Biochemist: The target is acyl carrier protein from Yersinia, possibly a single domain of it, and the binder is a nanobody.

Target: MSVTDRSDNILYVDILQWLQKNLVMITNCPLSKINPDARLILDLHIDSLEILELVIEVEKKTAKPLADDVWLQWNTINDIVEYIMLTKVTE

Starting nanobody: QVQLQESGGGLVQAGGSLKLSCTASGLTFRKFILGWFRQIARKKREFVASIRRFNGSTNYLDSVKGRFIISRDDAKNTLYLQMNSLKPEDTAVYYCAATRGLGPGEPEEEYDYWGQGTQVTVSS

Folding the sequences together gives this model.
Amino acid sequence: MSVTDRSDNILYVDILQWLQKNLVMITNCPLSKINPDARLILDLHIDSLEILELVIEVEKKTAKPLADDVWLQWNTINDIVEYIMLTKVTE
Amino acid sequence: QVQLQESGGGLVQAGGSLKLSCTASGLTFRKFILGWFRQIARKKREFVASIRRFNGSTNYLDSVKGRFIISRDDAKNTLYLQMNSLKPEDTAVYYCAATRGLGPGEPEEEYDYWGQGTQVTVSS
């Protein structure tokens, strides 16, 4: 493991916790169900309005517009965390 | 110029093990979804395994699950495939592949960079 791996792990956990907090506020979903492998629709039952609210919060978090073809591909919590990670990590 | 290079292939008896490696030059694996594919003679390449960037979650072709273990070492810019309990039907050319895309990492069309392949032959 490299120093980069350790830094990525810290950032990953921070972003996941941010996402969990926001999803608890947006949805009826209990915190304990919002895991990286949880599927937004099939496991968490997030509806279309809640998805759009989430998109707005992610755009604020990254300070970048979020293209429709990106968020429409999101299936799991991890897909969102990875997206945010990609906007923040350098090579 | 981006290059992916597989190694570790060869001839092995059924029930045996092999460990494949893939190294990259001209790109850094850290932000990439990495995958292994295989091509059995005269067939389309099929997905074998993938590993996600950052959290390292894995996905496997059902027929190899429990026998193959994909792993990555981003510090060494290297992808691995530990293949255990090998069967003659595992005989194929194995390819490593990489993508920065946002998809699930199973369809071969998602992968932008490909190695040259390494032959694995499992004798009965």

Where is the site?

Structural biologist: It is largely helical, around target D8, Y12, E82 and L86. Numbering is sequential along each chain, with no antibody scheme. Every structure and every effect on binding here is computed rather than measured.

Biochemist: The first trial is K31→R + G103→I. Stronger binder, weaker binder or no change?

Structural biologist: Binder K31, in CDR1, lies against target L86, V89 and T90, while G103, in CDR3, grazes target Q73. The prediction is a weaker binder. Arginine hydrogen-bonds to the target backbone but loses the packing on V89 and T90, which may be the cost.

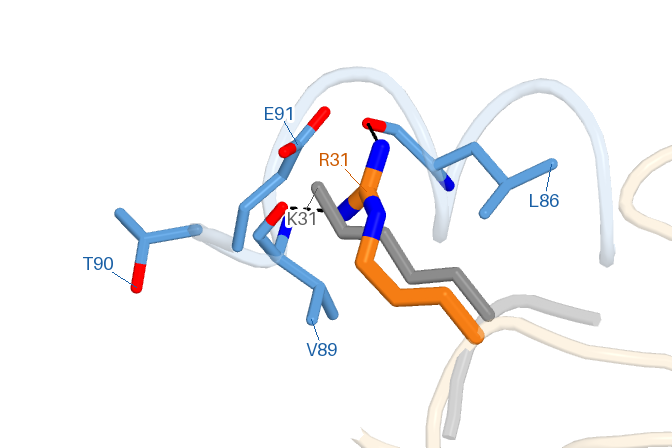
K31→R beside target L86, V89, T90 and E91, with the old side chain gray, the new orange and the target blue. In every panel, a dashed line is a polar contact in that particular model; the discussion ignores those that don't recur across predictions.

Biochemist: Imagine R30→K + R52→W + R53→P + S57→T. How would affinity compare?

Structural biologist: Binder R30 forms a salt bridge with target D8. In CDR2, R52 and R53 pair with target E82, and S57 brushes target N78. Predicted affinity is far lower, with no reliable pose. Removing both partners of E82 is a plausible cause.

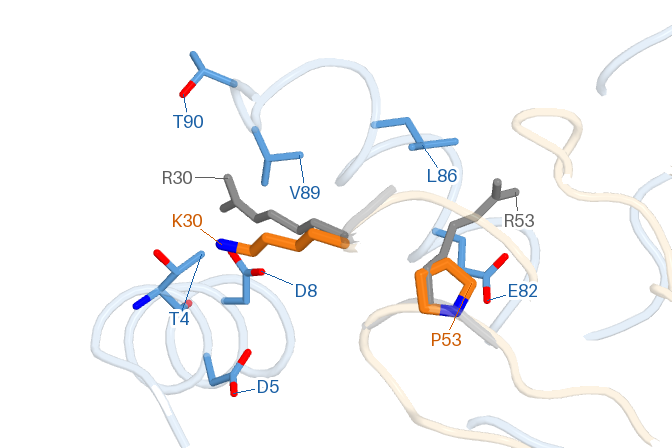
R30→K and R53→P laid onto the earlier pose, near target D8, E82 and L86.

Biochemist: Is N55→Y + R100→L + L102→I + E106→R likely to gain or lose affinity?

Structural biologist: Binder N55 hydrogen-bonds to target Y12 and N78, R100 pairs with target E91, L102 touches target V70, and E106 has no stable partner. A large gain is predicted, making this the running best. Tyrosine rests on target Y12 and P36, and isoleucine reaches V70, Q73 and D79. Broader packing probably outweighs the lost salt bridge, though no replacement is isolated.

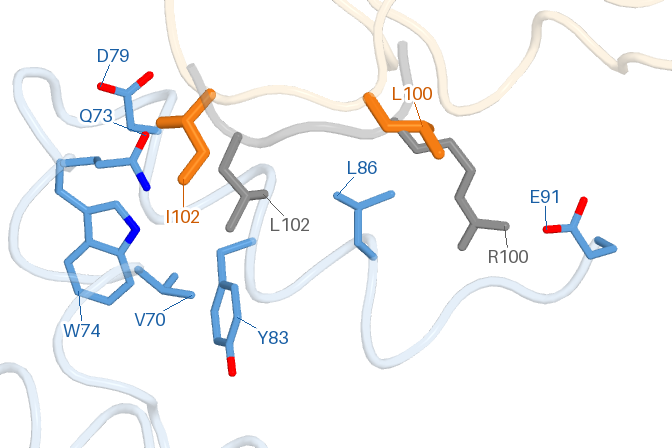
L102→I and R100→L with target V70, Q73, D79 and E91.

Biochemist: Which bin for K31→L + S57→F: stronger, weaker or unchanged?

Structural biologist: Binder K31 now packs against target L86 and V89 and pairs with E91, and S57 hydrogen-bonds to target N78. It is modelled as weaker. Leucine keeps only L86, while phenylalanine covers target Y12, P36 and N78. The lost polar contacts may outweigh that packing.

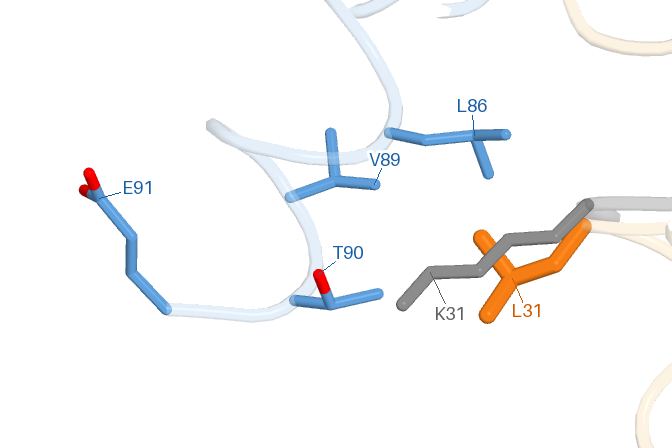
K31→L near target L86, V89 and E91.

Biochemist: Suppose only R30→N + I102→N differs from the running best.

Structural biologist: Binder R30 holds target D8 and the T90 backbone, and I102 lies on target V70, Q73 and D79. Expected affinity is much lower, and the pose is uncertain. Asparagine probably replaces neither arginine's charge and reach nor isoleucine's nonpolar surface.

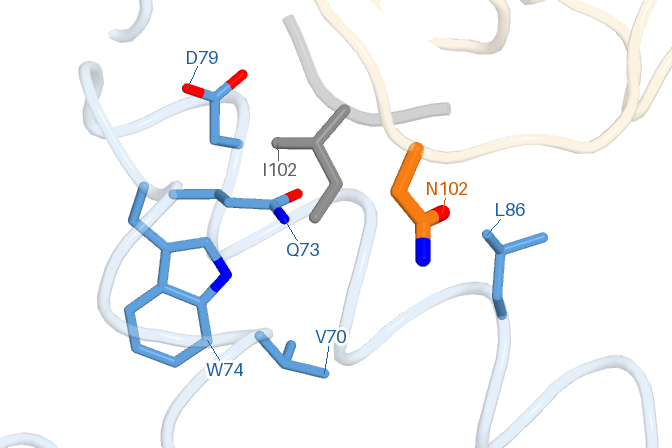
I102→N near target V70, Q73 and D79.

Biochemist: Would S57→F + G101→K + P104→D gain or lose?

Structural biologist: Binder S57 has its bond to target N78, while G101 and P104 make no lasting contact. It is predicted to gain affinity and becomes the running best. Phenylalanine again covers target Y12, P36 and N78, and binder I102 picks up target Y83. The ring plausibly helps, but it also appeared in a losing pair, so the CDR3 replacements may matter despite having no steady partners.

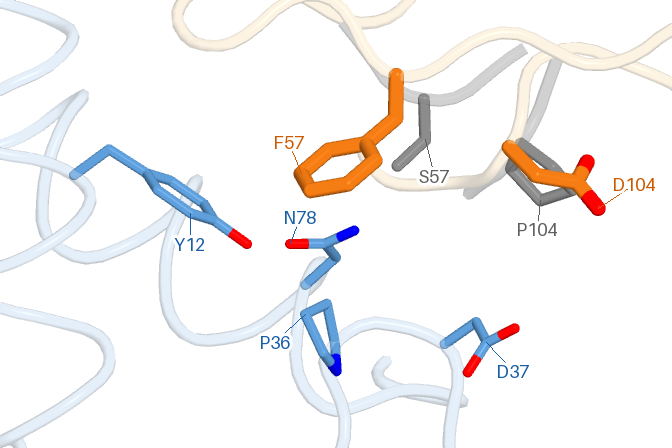
S57→F and P104→D with target Y12, P36, D37 and N78.

Biochemist: How would you sort K31→L + L34→M?

Structural biologist: Binder K31 touches target L86, V89 and E91, and L34 has no steady contact. It sorts as a predicted stronger binder and is carried forward. Leucine retains only L86, and methionine finds no partner, so the contacts don't explain the gain. K31→L was in that losing pair too, which suggests its surroundings matter.

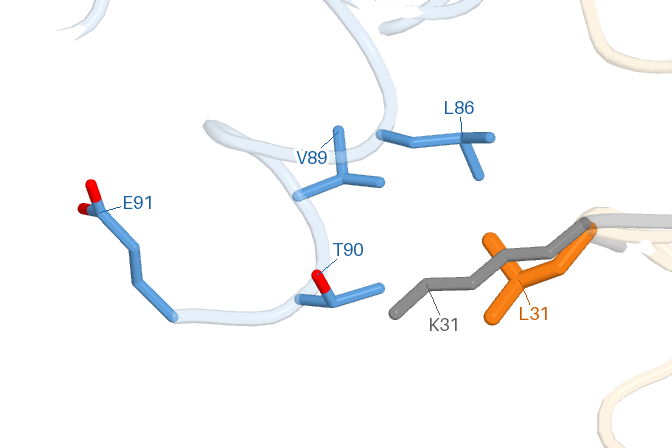
K31→L beside target L86, V89 and E91.

Biochemist: Picture R30→Q + R52→F + F54→G + I102→Q. How does affinity compare?

Structural biologist: Binder R30 pairs with target D8, and R52 with target D79 and E82. F54 nestles against target D8, M85, L86 and V89, and I102 against target D79 and Y83. Computed affinity is far lower, with no dependable pose. Salt bridges and nonpolar packing are removed together, and either could be responsible.

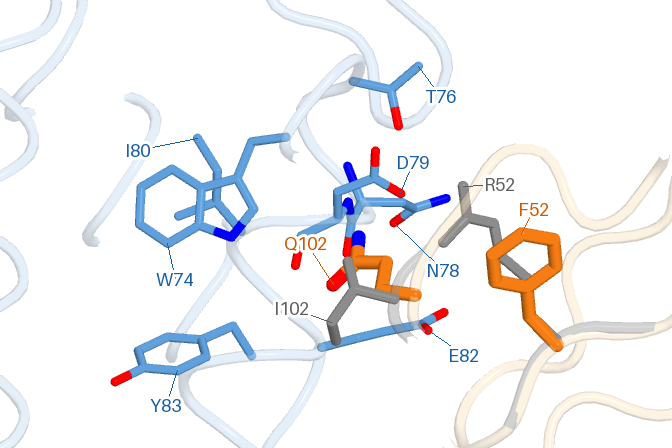
I102→Q and R52→F laid onto the earlier pose, near target D79, E82 and Y83.

Biochemist: Gain or loss for R53→P + Y55→G + F57→S + I102→L?

Structural biologist: Binder R53 contacts target E82 and L86, Y55 and F57 flank target Y12, and I102 meets target D79 and Y83. A large loss is expected, and no convincing pose emerges. CDR2 gives up its rings around Y12, and proline may distort the loop besides removing a charge.

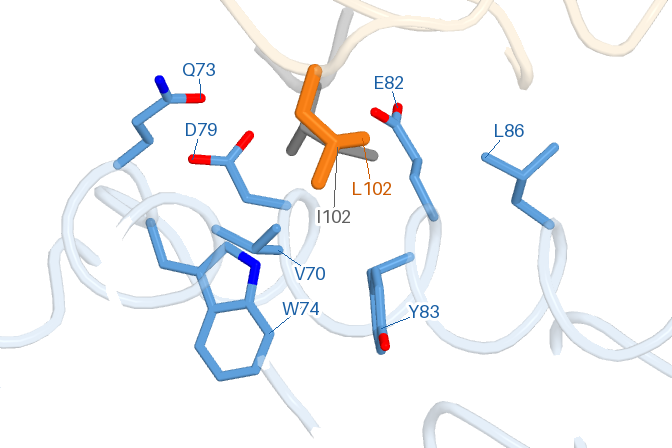
I102→L near target D79 and Y83.

Biochemist: Stronger, weaker or the same with F54→V + F57→L + I102→Y?

Structural biologist: Binder F54 covers the patch around target M85, F57 the one around target P36, and I102 touches target Y83. The prediction is much weaker, without a trustworthy pose. Smaller nonpolar side chains may underfill those patches, or tyrosine may crowd position 102.

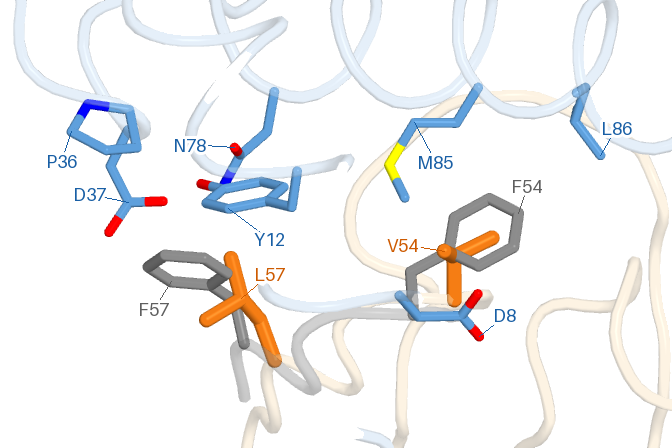
F54→V and F57→L with target Y12, P36, M85 and L86.

Biochemist: Consider a version with L31→E + Y55→S + F57→M + D104→R. Higher or lower affinity?

Structural biologist: Binder L31 touches target L86, Y55 target N9 and Y12, and F57 target Y12, P36 and N78. D104 skims target D79. Modelled affinity is far lower. Serine keeps only Y12, methionine slides toward target D37, and the new arginine nears target R39. Thinner packing and charge repulsion could both contribute.

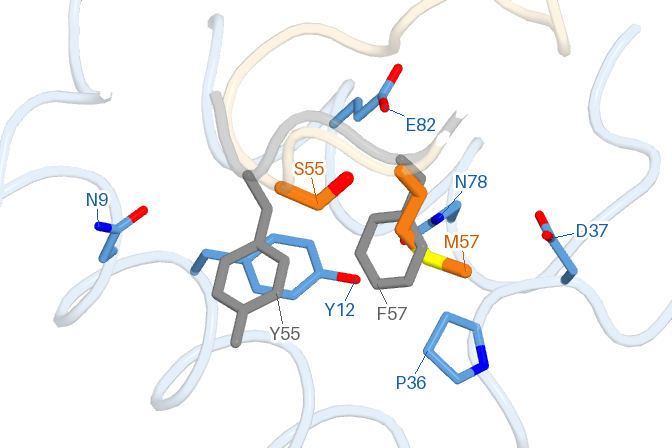
F57→M and Y55→S with target N9, Y12, P36 and D37.

Biochemist: How do you assess L31→V + Y55→S?

Structural biologist: Binder L31 rests on target L86, and Y55 on target N9 and Y12. It is predicted to lose affinity. Valine keeps L86, but serine loses N9, and binder F57 lets go of target Y12 and N78. I infer that the tyrosine helps seat its neighbouring ring.

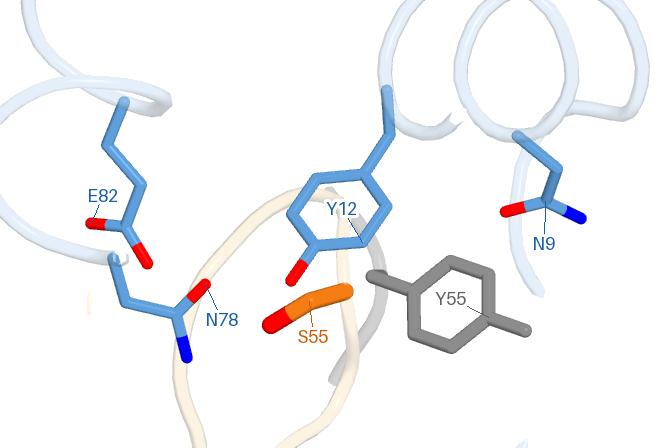
Y55→S near target N9, Y12 and N78.

Biochemist: Which bin takes R53→P + Y55→S + F57→S + I102→L?

Structural biologist: Binder R53 pairs with target E82, Y55 and F57 share target Y12, and I102 lies on target D79 and Y83. It is computed to be much weaker, with the pose unresolved. Serine at 55 does not rescue the combination seen earlier with glycine, presumably because the rings and charge are still missing.

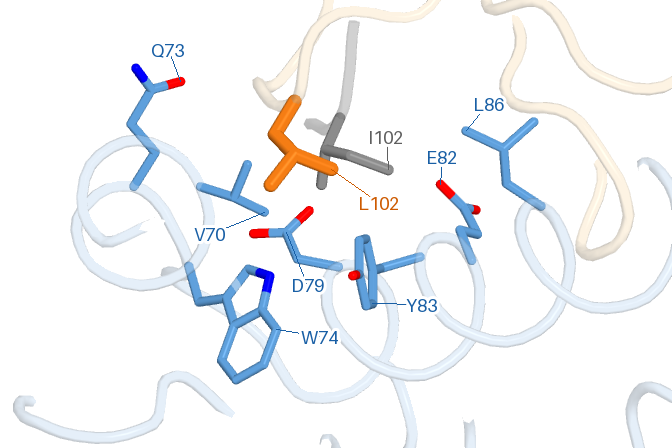
I102→L with target D79, E82 and Y83.

Biochemist: Imagine R52→E + Y55→R against the running best.

Structural biologist: Binder R52 bridges target D79 and E82 and hydrogen-bonds to T76, while Y55 packs against target N9 and Y12. Predicted affinity is far lower. Glutamate faces the like charge of E82, and the pose shifts. Arginine at 55 pairs with target D37, but that apparently cannot offset the repulsion and lost packing.

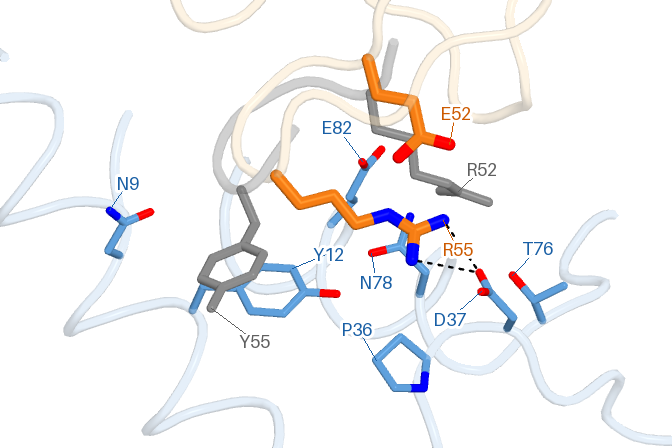
R52→E and Y55→R with target Y12, D37 and E82.

Biochemist: Is R53→I + I102→R likely to gain or lose?

Structural biologist: Binder R53 contacts target E82 and L86, and I102 target D79 and Y83. A large loss is predicted, with no settled pose. The overall charge is unchanged, which suggests that placement matters: an arginine at 102 seems no substitute for one at 53.

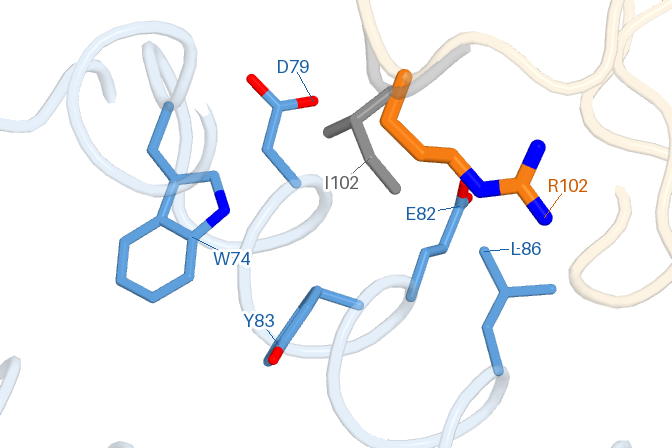
I102→R laid onto the earlier pose, near target D79, E82 and Y83.

Biochemist: And R52→Y + Y55→F: stronger, weaker or unchanged?

Structural biologist: Binder R52 engages target T76, N78, D79 and E82, and Y55 target N9 and Y12. It is modelled as much weaker. Phenylalanine preserves the contacts at 55, whereas tyrosine at 52 merely leans on E82. The missing salt bridges are the likelier cause.

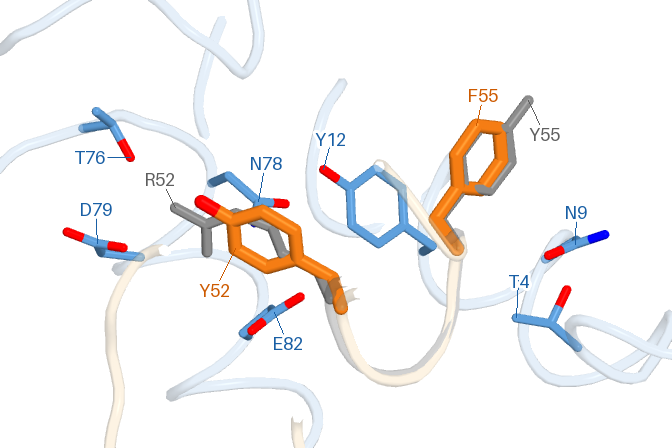
R52→Y and Y55→F with target N9, Y12, D79 and E82.

Biochemist: Which design is best overall?

Structural biologist: The one carrying K31→L + L34→M + N55→Y + S57→F + R100→L + G101→K + L102→I + P104→D + E106→R. It is predicted to bind far better than the start, with a confidently modelled interface.

Final nanobody: QVQLQESGGGLVQAGGSLKLSCTASGLTFRLFIMGWFRQIARKKREFVASIRRFYGFTNYLDSVKGRFIISRDDAKNTLYLQMNSLKPEDTAVYYCAATLKIGDGRPEEEYDYWGQGTQVTVSS

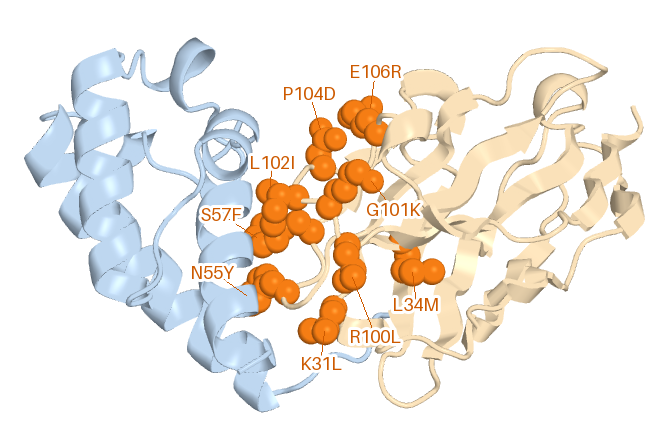
The final complex, target pale blue and binder pale orange, with side chains that differ from the start as orange spheres.

Biochemist: So what does this target want?

Structural biologist: The predictions favor arginines at binder 30, 52 and 53, facing target D8, D79 and E82. They favor aromatic rings at 54, against target M85, L86 and V89, and at 55 and 57, around target Y12. Isoleucine at 102 suits target D79 and Y83, leucine at 31 touches target L86, and framework residues 71 to 74 rest along the target's N-terminus. Since replacements always came in groups, each preference is an inference. The predictions argue against removing those arginines, placing an acid opposite E82, shrinking the rings, or putting a polar side chain at 102.